# Nanobody variants against the nitrite reductase small subunit

The target is the nitrite reductase (NADH) small subunit.

Target sequence: MTLAPETTDLKVQLQLDGDWFAVCDLTRLLPGRGVAALLPDGRQAALFRDRAGNLYAVDNRDPFGGAAVLSRGLTGTHQGRPFVASPLLKQRFDLETGQCLDDESVRIATYEVRAA

Starting nanobody, numbered sequentially along the chain: DVQLVESGGGLVQAGGSLRLSCAASGFTFSSYNMYWGRQAPGKGREWVSGINKDGSFTAYASSVKGRFTISRDNAKNTLYLQMNNLKPEDTALYYCARDGWDLDEDDDDDLYHWGQGTQVTVSS

In silico complex, binder last:
Amino acid sequence: MTLAPETTDLKVQLQLDGDWFAVCDLTRLLPGRGVAALLPDGRQAALFRDRAGNLYAVDNRDPFGGAAVLSRGLTGTHQGRPFVASPLLKQRFDLETGQCLDDESVRIATYEVRAA
Amino acid sequence: DVQLVESGGGLVQAGGSLRLSCAASGFTFSSYNMYWGRQAPGKGREWVSGINKDGSFTAYASSVKGRFTISRDNAKNTLYLQMNNLKPEDTALYYCARDGWDLDEDDDDDLYHWGQGTQVTVSS
């Protein structure tokens, strides 16, 4: 083993109803590349890691098209706000708040997320 | 060689209608999602509407839903925006855009290839 053991042992965990659930290995979540995770209650989260190592978890469902695709979206920043742009029609969702940056009336769920 | 040329803008009174067109060349039009954006004076450019490759899926900003209709004619390489019941708040430079998307991009300036824009001015 040539990598630091602590990073290879860490899990991405989401909080649901006060409990933490491991959803994937941290090493599976590459900077700038989203991962879809199925939650115990059947919901699907989109997970992201930025270049600074911050973690984000939002609903994977694009509310405009209904497809669970946000994990495949392009990430970026707008005026300091991290976002994912949907692959369907590029509406952007703030990764911290879930607010759509292109339609103020639309918001997606976010999840508390950690590596542990 | 991607070229997007908007037309159909002008001065119109509130409650009026305009139809914008965007002539596309330099790429296979039917292979790309297309978009309208707009920029009001002193503001950033905002997403207005989008349409997928075959026109089967459209979406609109909440401020224009029910008033604007995006469409495309893939045989004519043309994108349209029908704007009804126009309001002074719709005054802006309107841009046609093609997907500029690359999965490796991390800056929103690279999301689109933009046209030159056509001015829409709605008088009260």
């Amino acid at each position: 083993m040539t990598l630091a053991p602590e990073t290879t042992d860490l899990k991405v965990q989401l909080q649901l109803d006060g409990d933490w659930f491991a959803v994937c290995d941290l090493t599976r979540l590459l900077p700038g590349r989203g991962v879809a995770a199925l939650l115990p209650d059947g919901r699907q989260a989109a997970l992201f890691r930025d270049r600074a190592g911050n973690l984000y978890a939002v609903d994977n469902r694009d509310p405009f098209g209904g497809a669970a695709v946000l994990s495949r979206g392009l990430t970026g920043t707008h005026q300091g706000r991290p976002f994912v742009a949907s692959p369907l029609l590029k509406q952007r969702f703030d990764l911290e708040t879930g607010q759509c940056l292109d339609d103020e009336s639309v918001r997606i769920a976010t999840y508390e997320v950690r590596a542990a | 060689d991607v070229q997007l040329v908007e037309s159909g803008g002008g001065l119109v009174q509130a409650g009026g209608s305009l139809r914008l067109s965007c002539a596309a060349s330099g790429f296979t039009f039917s292979s790309y999602n297309m978009y309208w954006g707009r920029q009001a004076p002193g503001k950033g450019r905002e997403w207005v509407s989008g349409i997928n490759k075959d026109g089967s899926f459209t979406a609109y900003a909440s401020s224009v839903k029910g008033r604007f209709t995006i469409s495309r004619d893939n045989a004519k390489n043309t994108l349209y925006l029908q704007m009804n019941n126009l309001k002074p708040e719709d005054t802006a430079l309107y841009y046609c855009a093609r997907d500029g998307w690359d999965l490796d991009e991390d800056d929103d300036d690279d999301l689109y290839h933009w046209g030159q824009g056509t001015q829409v001015t709605v008088s009260s």

All structures and binding effects described here come from computation, and none has been measured in a laboratory.

1. What does E105A+Y112E do to the starting design, our first template? The pair is predicted to diminish binding. Both positions lie in the binder's CDR3 loop, where Glu105 has no lasting contact with the target and Tyr112 rests against target Lys90. The variant cannot be placed reliably on the target, so its contacts are unknown. Losing the aromatic ring beside Lys90 is a plausible cost, but the two substitutions cannot be judged separately.

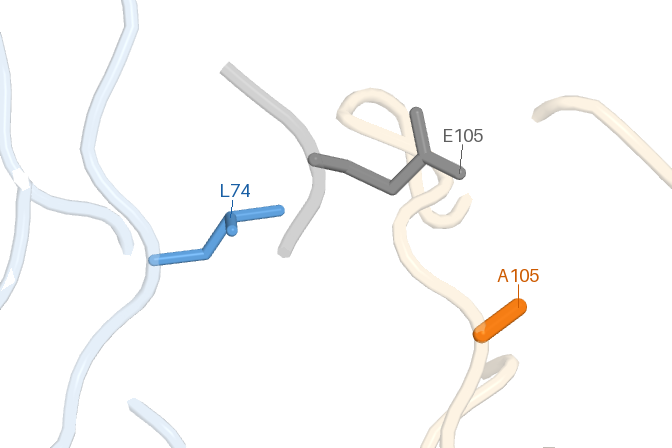
E105A overlaid on the template's pose near target Leu74, with the old side chain in gray, the new one in orange and the target residue in blue. Throughout, dashed lines are the polar contacts of just the one model drawn; the description keeps to bonds found in a majority of the models.

2. How does Y35W+Y112D compare with the template? Computed binding goes down. Binder Tyr35, in CDR1, lies against target Leu89 and Lys90, and binder Tyr112 meets the same lysine. This trial enlarges one ring and replaces the other with a short acid, and no dependable binding arrangement emerges. Either change could disturb the fit around Lys90.

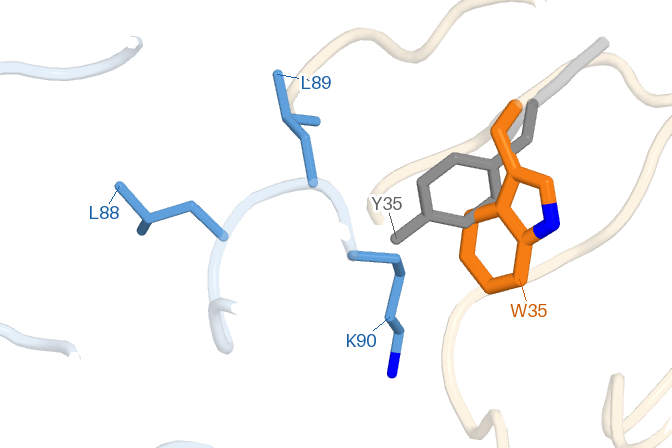
Y35W with target Leu88, Leu89 and Lys90.

3. What about the CDR3 neighbours, with L111Y+Y112E? This variant is expected to be a weaker binder. In the template, binder Leu111 sits against target Ala85 and Arg92 while its backbone hydrogen-bonds to target Lys90, which binder Tyr112 also touches. A glutamate could in principle pair with that lysine, but the variant's position is too uncertain to show any such bond.

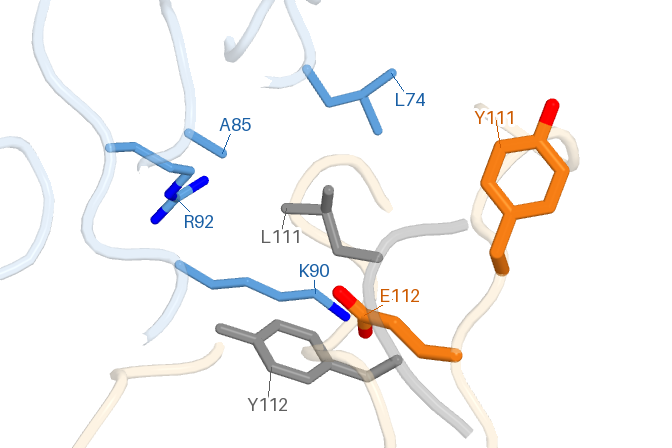
L111Y+Y112E overlaid on the template's pose, with target Leu74, Ala85, Lys90 and Arg92.

4. What happens with N33G+I51F, in CDR1 and CDR2? Predicted binding is reduced. Binder Asn33 normally hydrogen-bonds to the backbone of target Leu88 and touches Leu89, which binder Ile51 only grazes. Glycine has no side chain to make that bond, and phenylalanine needs more room than isoleucine. Both are possible causes, though there is no trustworthy model of the complex to check them against.

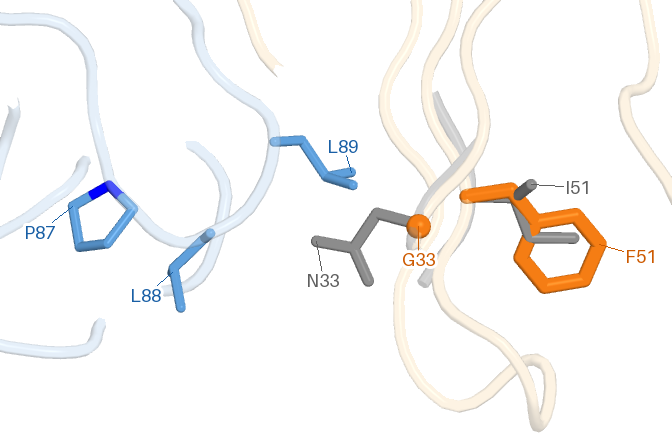
N33G+I51F superimposed on the template's pose, with target Pro87, Leu88 and Leu89.

5. How does the design respond to D108N+L111Q? The modelled interface deteriorates. Binder Asp108, in CDR3, forms a salt bridge with target Arg92, hydrogen-bonds to His78 and leans on Phe83. Asparagine keeps roughly that shape but gives up the charge, while glutamine makes binder position 111 polar. The variant has no well-defined placement, and this trial alone cannot divide the loss between the two.

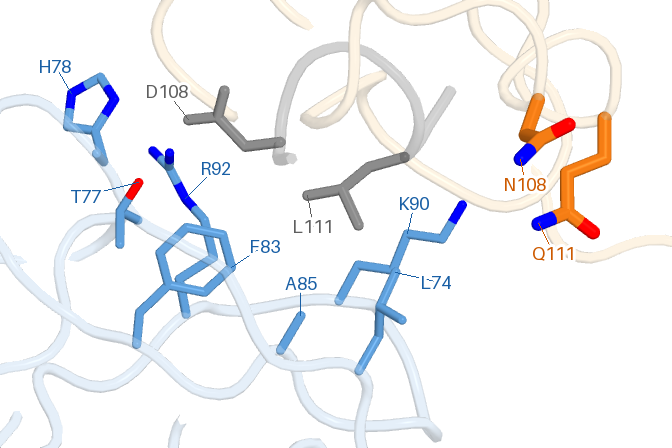
D108N+L111Q overlaid on the template's pose, with target Leu74, Thr77, His78, Phe83, Ala85, Lys90 and Arg92.

6. What does L111Q do alone? It too is predicted to diminish binding, so Asp108 need not change for the design to suffer. The new contacts are uncertain, but the old ones suggest a reason. Target Ala85 and the hydrocarbon stem of Arg92 offer a nonpolar surface that probably suits leucine better than an amide, which is costly to pull away from water.

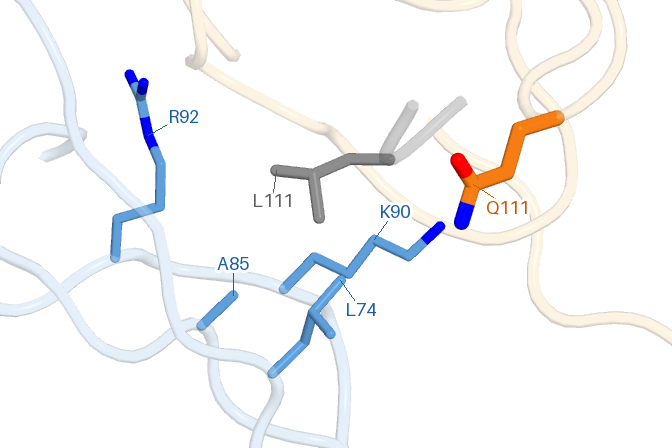
L111Q set on the template's pose beside target Leu74, Ala85, Lys90 and Arg92.

7. And Y35W by itself? Computed binding goes down, and the nanobody has no clear position on the target. Tryptophan is aromatic like tyrosine, so a ring alone seems insufficient here. Its larger size may fit poorly against target Leu89 and Lys90.

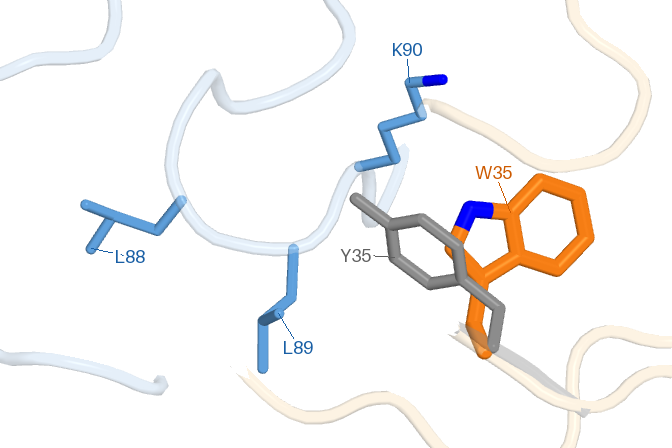
Y35W overlaid on the template's pose, with target Leu88, Leu89 and Lys90.

8. What is the effect of E105V in CDR3? It is predicted to boost binding greatly. Where binder Glu105 has no stable partner, Val105 settles against target Gly76. A glycine leaves the surface of its strand open to close approach, and a compact nonpolar side chain plausibly covers that spot better than a flexible, charged one. The E105V variant becomes the template.

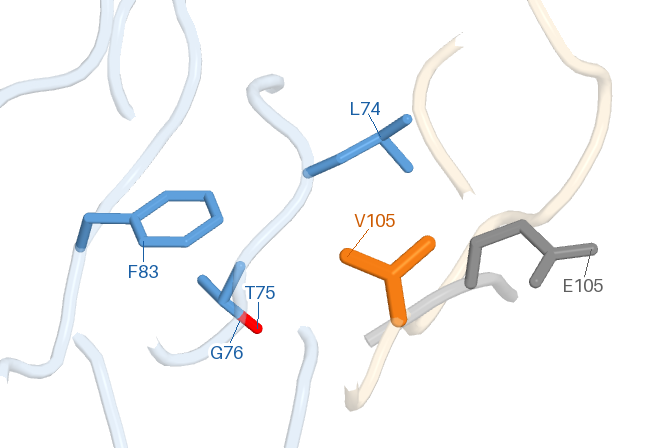
E105V with target Leu74, Thr75, Gly76 and Phe83.

9. How does G50W fare in CDR2? Predicted binding is sharply reduced. Binder Gly50 makes only a glancing contact with target Leu89, and the tryptophan variant yields no reliable complex. A light contact does not necessarily mean spare room: the absence of a side chain may be what lets the target's loop come close.

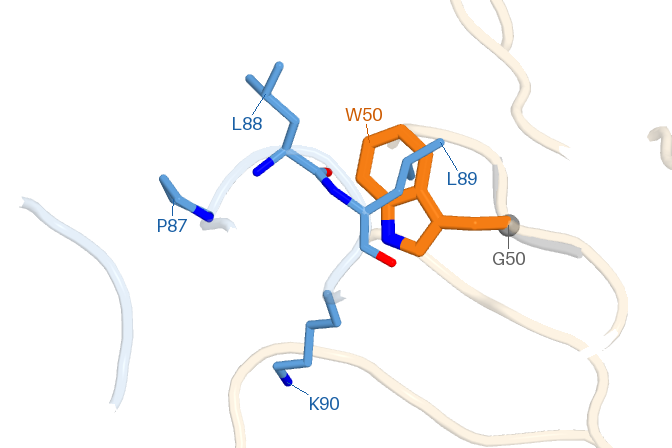
G50W superimposed on the template's pose, with target Pro87, Leu88, Leu89 and Lys90.

10. What follows from A59D+G100K? The modelled interface improves. In CDR2, the template's Ala59 just brushes target Leu89 and Gln91, whereas Asp59 hydrogen-bonds to Gln91 and rests on target Phe64. In CDR3, Gly100 hardly meets target Lys90, but Lys100 makes a backbone hydrogen bond to it. Binder Trp101 also gains contact with target Leu74, Pro87 and Lys90, while binder Phe57 loses its contact with Phe64. Replacing a flexible glycine may steady CDR3, though neither substitution can take the credit alone. Both join the template.

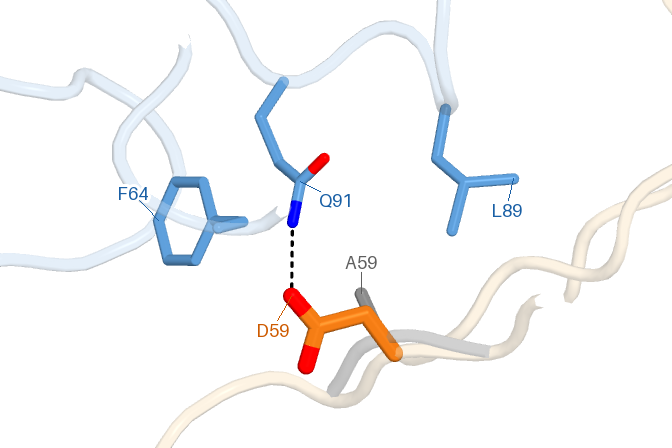
A59D with target Phe64, Leu89 and Gln91.

11. Where does N33Y+V105I leave the design? It is expected to be a much weaker binder. Binder Tyr33 lies against target Leu88 and Leu89 but lacks the hydrogen bond from Asn33 to the Leu88 backbone. Binder Ile105 touches target Leu74, as Val105 does in this template. The lost bond is the most visible explanation and would fit trial 4, but the extra bulk at position 105 could also matter.

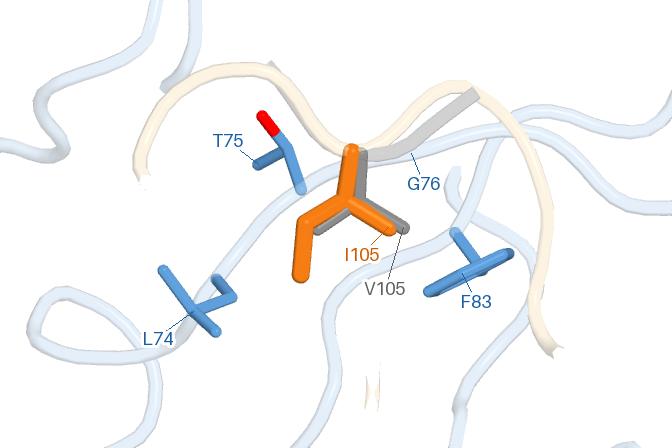
V105I with target Leu74, Thr75, Gly76 and Phe83.

12. What does G50R+D59L do in CDR2? The modelled interface deteriorates severely. Binder Arg50 reaches target Leu89, hydrogen-bonds to its backbone and forms a salt bridge with target Asp102. Binder Leu59 touches target Phe64, Leu89 and Gln91. Against these gains, the hydrogen bond from Asp59 to Gln91 disappears, and the binder's framework residue Trp47 loses contact with Asp102. The contacts do not readily explain so large a drop, although crowding at position 50 would agree with trial 9.

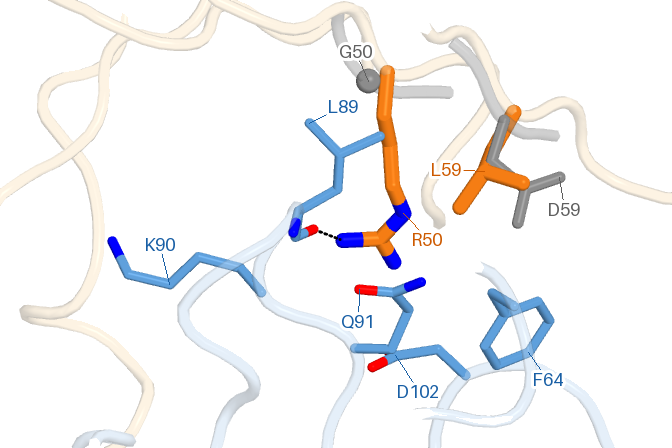
G50R+D59L with target Phe64, Leu89, Lys90, Gln91 and Asp102.

13. How about D107L+L111A in CDR3? Computed binding goes down steeply, leaving no credible placement. Binder Asp107 only skims target Thr77, but binder Leu111 now nestles among target Leu74, Phe83, Ala85, Lys90 and Arg92. Alanine is probably too short to fill that space, though a cost from D107L cannot be excluded.

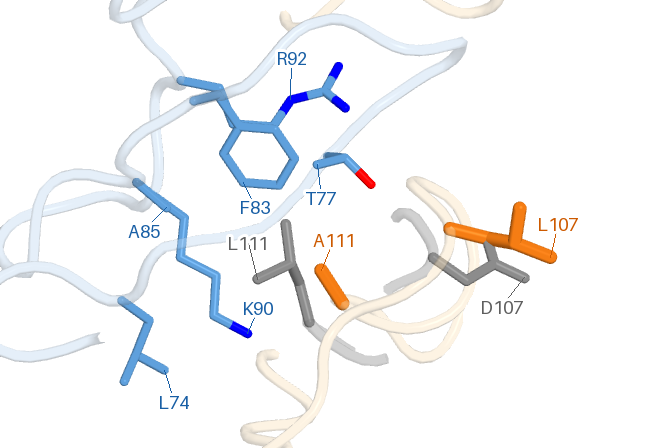
D107L+L111A with target Leu74, Thr77, Phe83, Ala85, Lys90 and Arg92.

14. What comes of F57V+D106L? Predicted binding is essentially unchanged, and the template stays. Binder Phe57, in CDR2, lies against target Gly65 and Leu89, while the smaller Val57 scarcely reaches Leu89. In CDR3, the salt bridge from Asp106 to target Arg51 gives way to a backbone hydrogen bond from Leu106 to target Thr77, and binder Val105 gains contact with target Thr75. The gains and losses may roughly cancel.

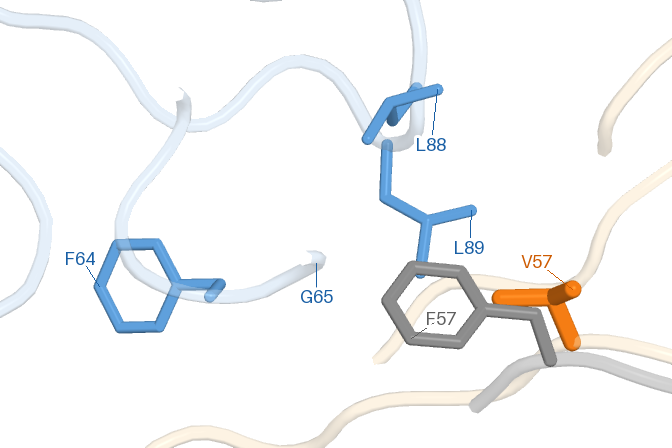
F57V with target Phe64, Gly65, Leu88 and Leu89.

15. What if the pair is T58I+D106L? Predicted binding is improved. Binder position 58, in CDR2, only grazes target Leu89 both before and after. Binder position 106 again trades the salt bridge with target Arg51 for a backbone hydrogen bond to Thr77, and binder Asp104 also loses its bridge to Arg51. One reading is that the trade pays off when binder Phe57 is kept, but Ile58 may help in ways its contacts do not show. Both substitutions are carried forward.

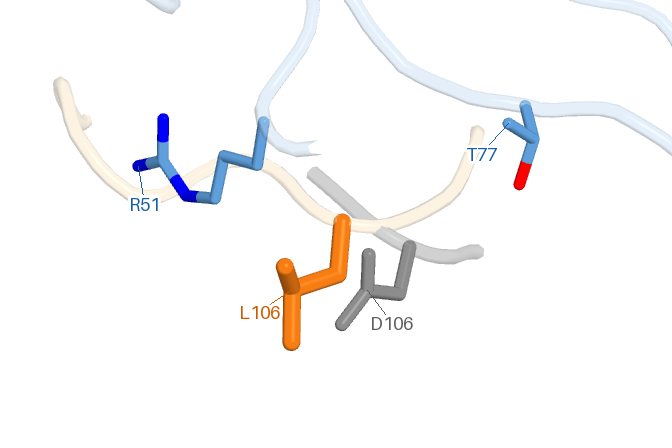
D106L with target Arg51 and Thr77.

16. How does the updated template respond to G50Y? The substitution is predicted to diminish binding greatly. Binder Gly50 still sits at the edge of target Leu89, and the tyrosine variant cannot be positioned with any certainty. Tryptophan, arginine and tyrosine here all accompany large losses, which suggests little room for a big side chain.

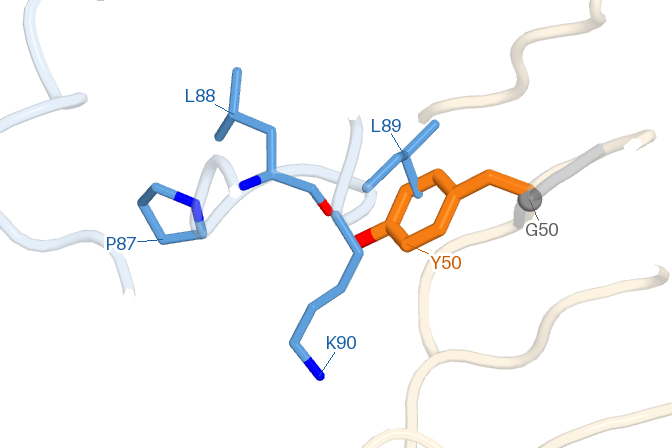
G50Y overlaid on the template's pose, with target Pro87, Leu88, Leu89 and Lys90.

17. What is the result of Y35R+L111V? The variant is expected to be a far weaker binder, and its contacts are unresolved. Arginine replaces the binder's ring against target Leu89 and Lys90 with a positive charge that the lysine may repel. Valine keeps binder position 111 nonpolar, but may not reach as far as leucine toward target Leu74, Phe83 and Ala85. Either or both could be responsible.

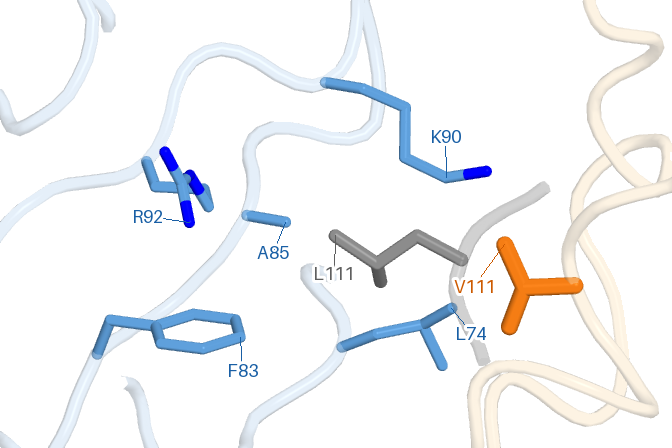
L111V set on the template's pose, with target Leu74, Phe83, Ala85, Lys90 and Arg92.

18. What does Y112W do in CDR3? Computed binding goes down. Binder Trp112 rests against target Lys90 just as Tyr112 does, so the contacts do not explain the difference. The template keeps its tyrosine.

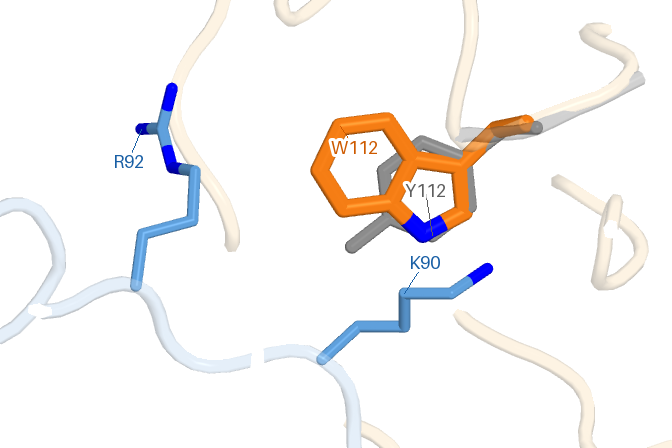
Y112W with target Lys90 and Arg92.

The best-ranked design of the series carries T58I+A59D+G100K+E105V+D106L. It is expected to be a much stronger binder than the start, although its modelled interface is only moderately certain.

Final sequence: DVQLVESGGGLVQAGGSLRLSCAASGFTFSSYNMYWGRQAPGKGREWVSGINKDGSFIDYASSVKGRFTISRDNAKNTLYLQMNNLKPEDTALYYCARDKWDLDVLDDDDLYHWGQGTQVTVSS

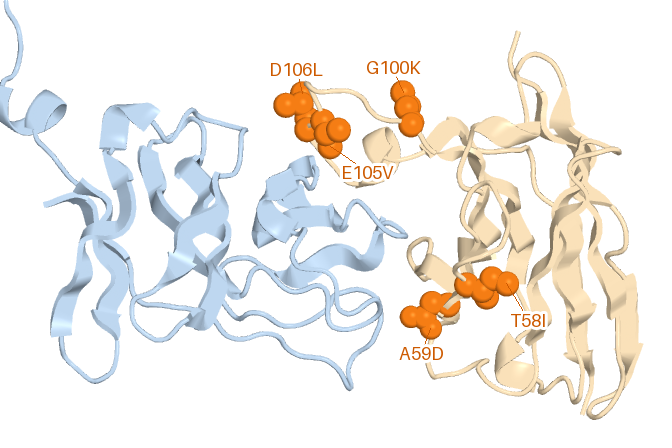
The whole final complex, with the target in pale blue, the binder in pale orange and the side chains that differ from the start as orange spheres.

Against this target, the predictions favor a binder that surrounds the stretch from Leu88 to Arg92 and covers the nonpolar surface at Leu74, Phe83 and Ala85. Target Lys90 is central: binder Tyr35, Trp101, Leu111 and Tyr112 lie against it, Asp99 pairs with its charge, and Lys100 and Leu111 make backbone hydrogen bonds to it. Binder Trp47 and Phe57 add aromatic contacts near target Gln91 and Phe64, respectively.

The favored design has leucine at binder position 111 and a compact nonpolar valine at 105. Its polar side chains have specific partners: binder Asn33 with the backbone of target Leu88, Asp59 with target Gln91, and Asp108 with target His78 and Arg92. A59D+G100K and T58I+D106L are supported only as pairs, and the salt bridges to target Arg51 appear dispensable.

On the binder, the predictions argue against large side chains at position 50, tryptophan in place of Tyr35 or Tyr112, and glutamine at 111. Less certainly, because these come only alongside other substitutions, they also disfavor acids at 112, smaller or aromatic residues at 111, arginine at 35 and the loss of Asn33.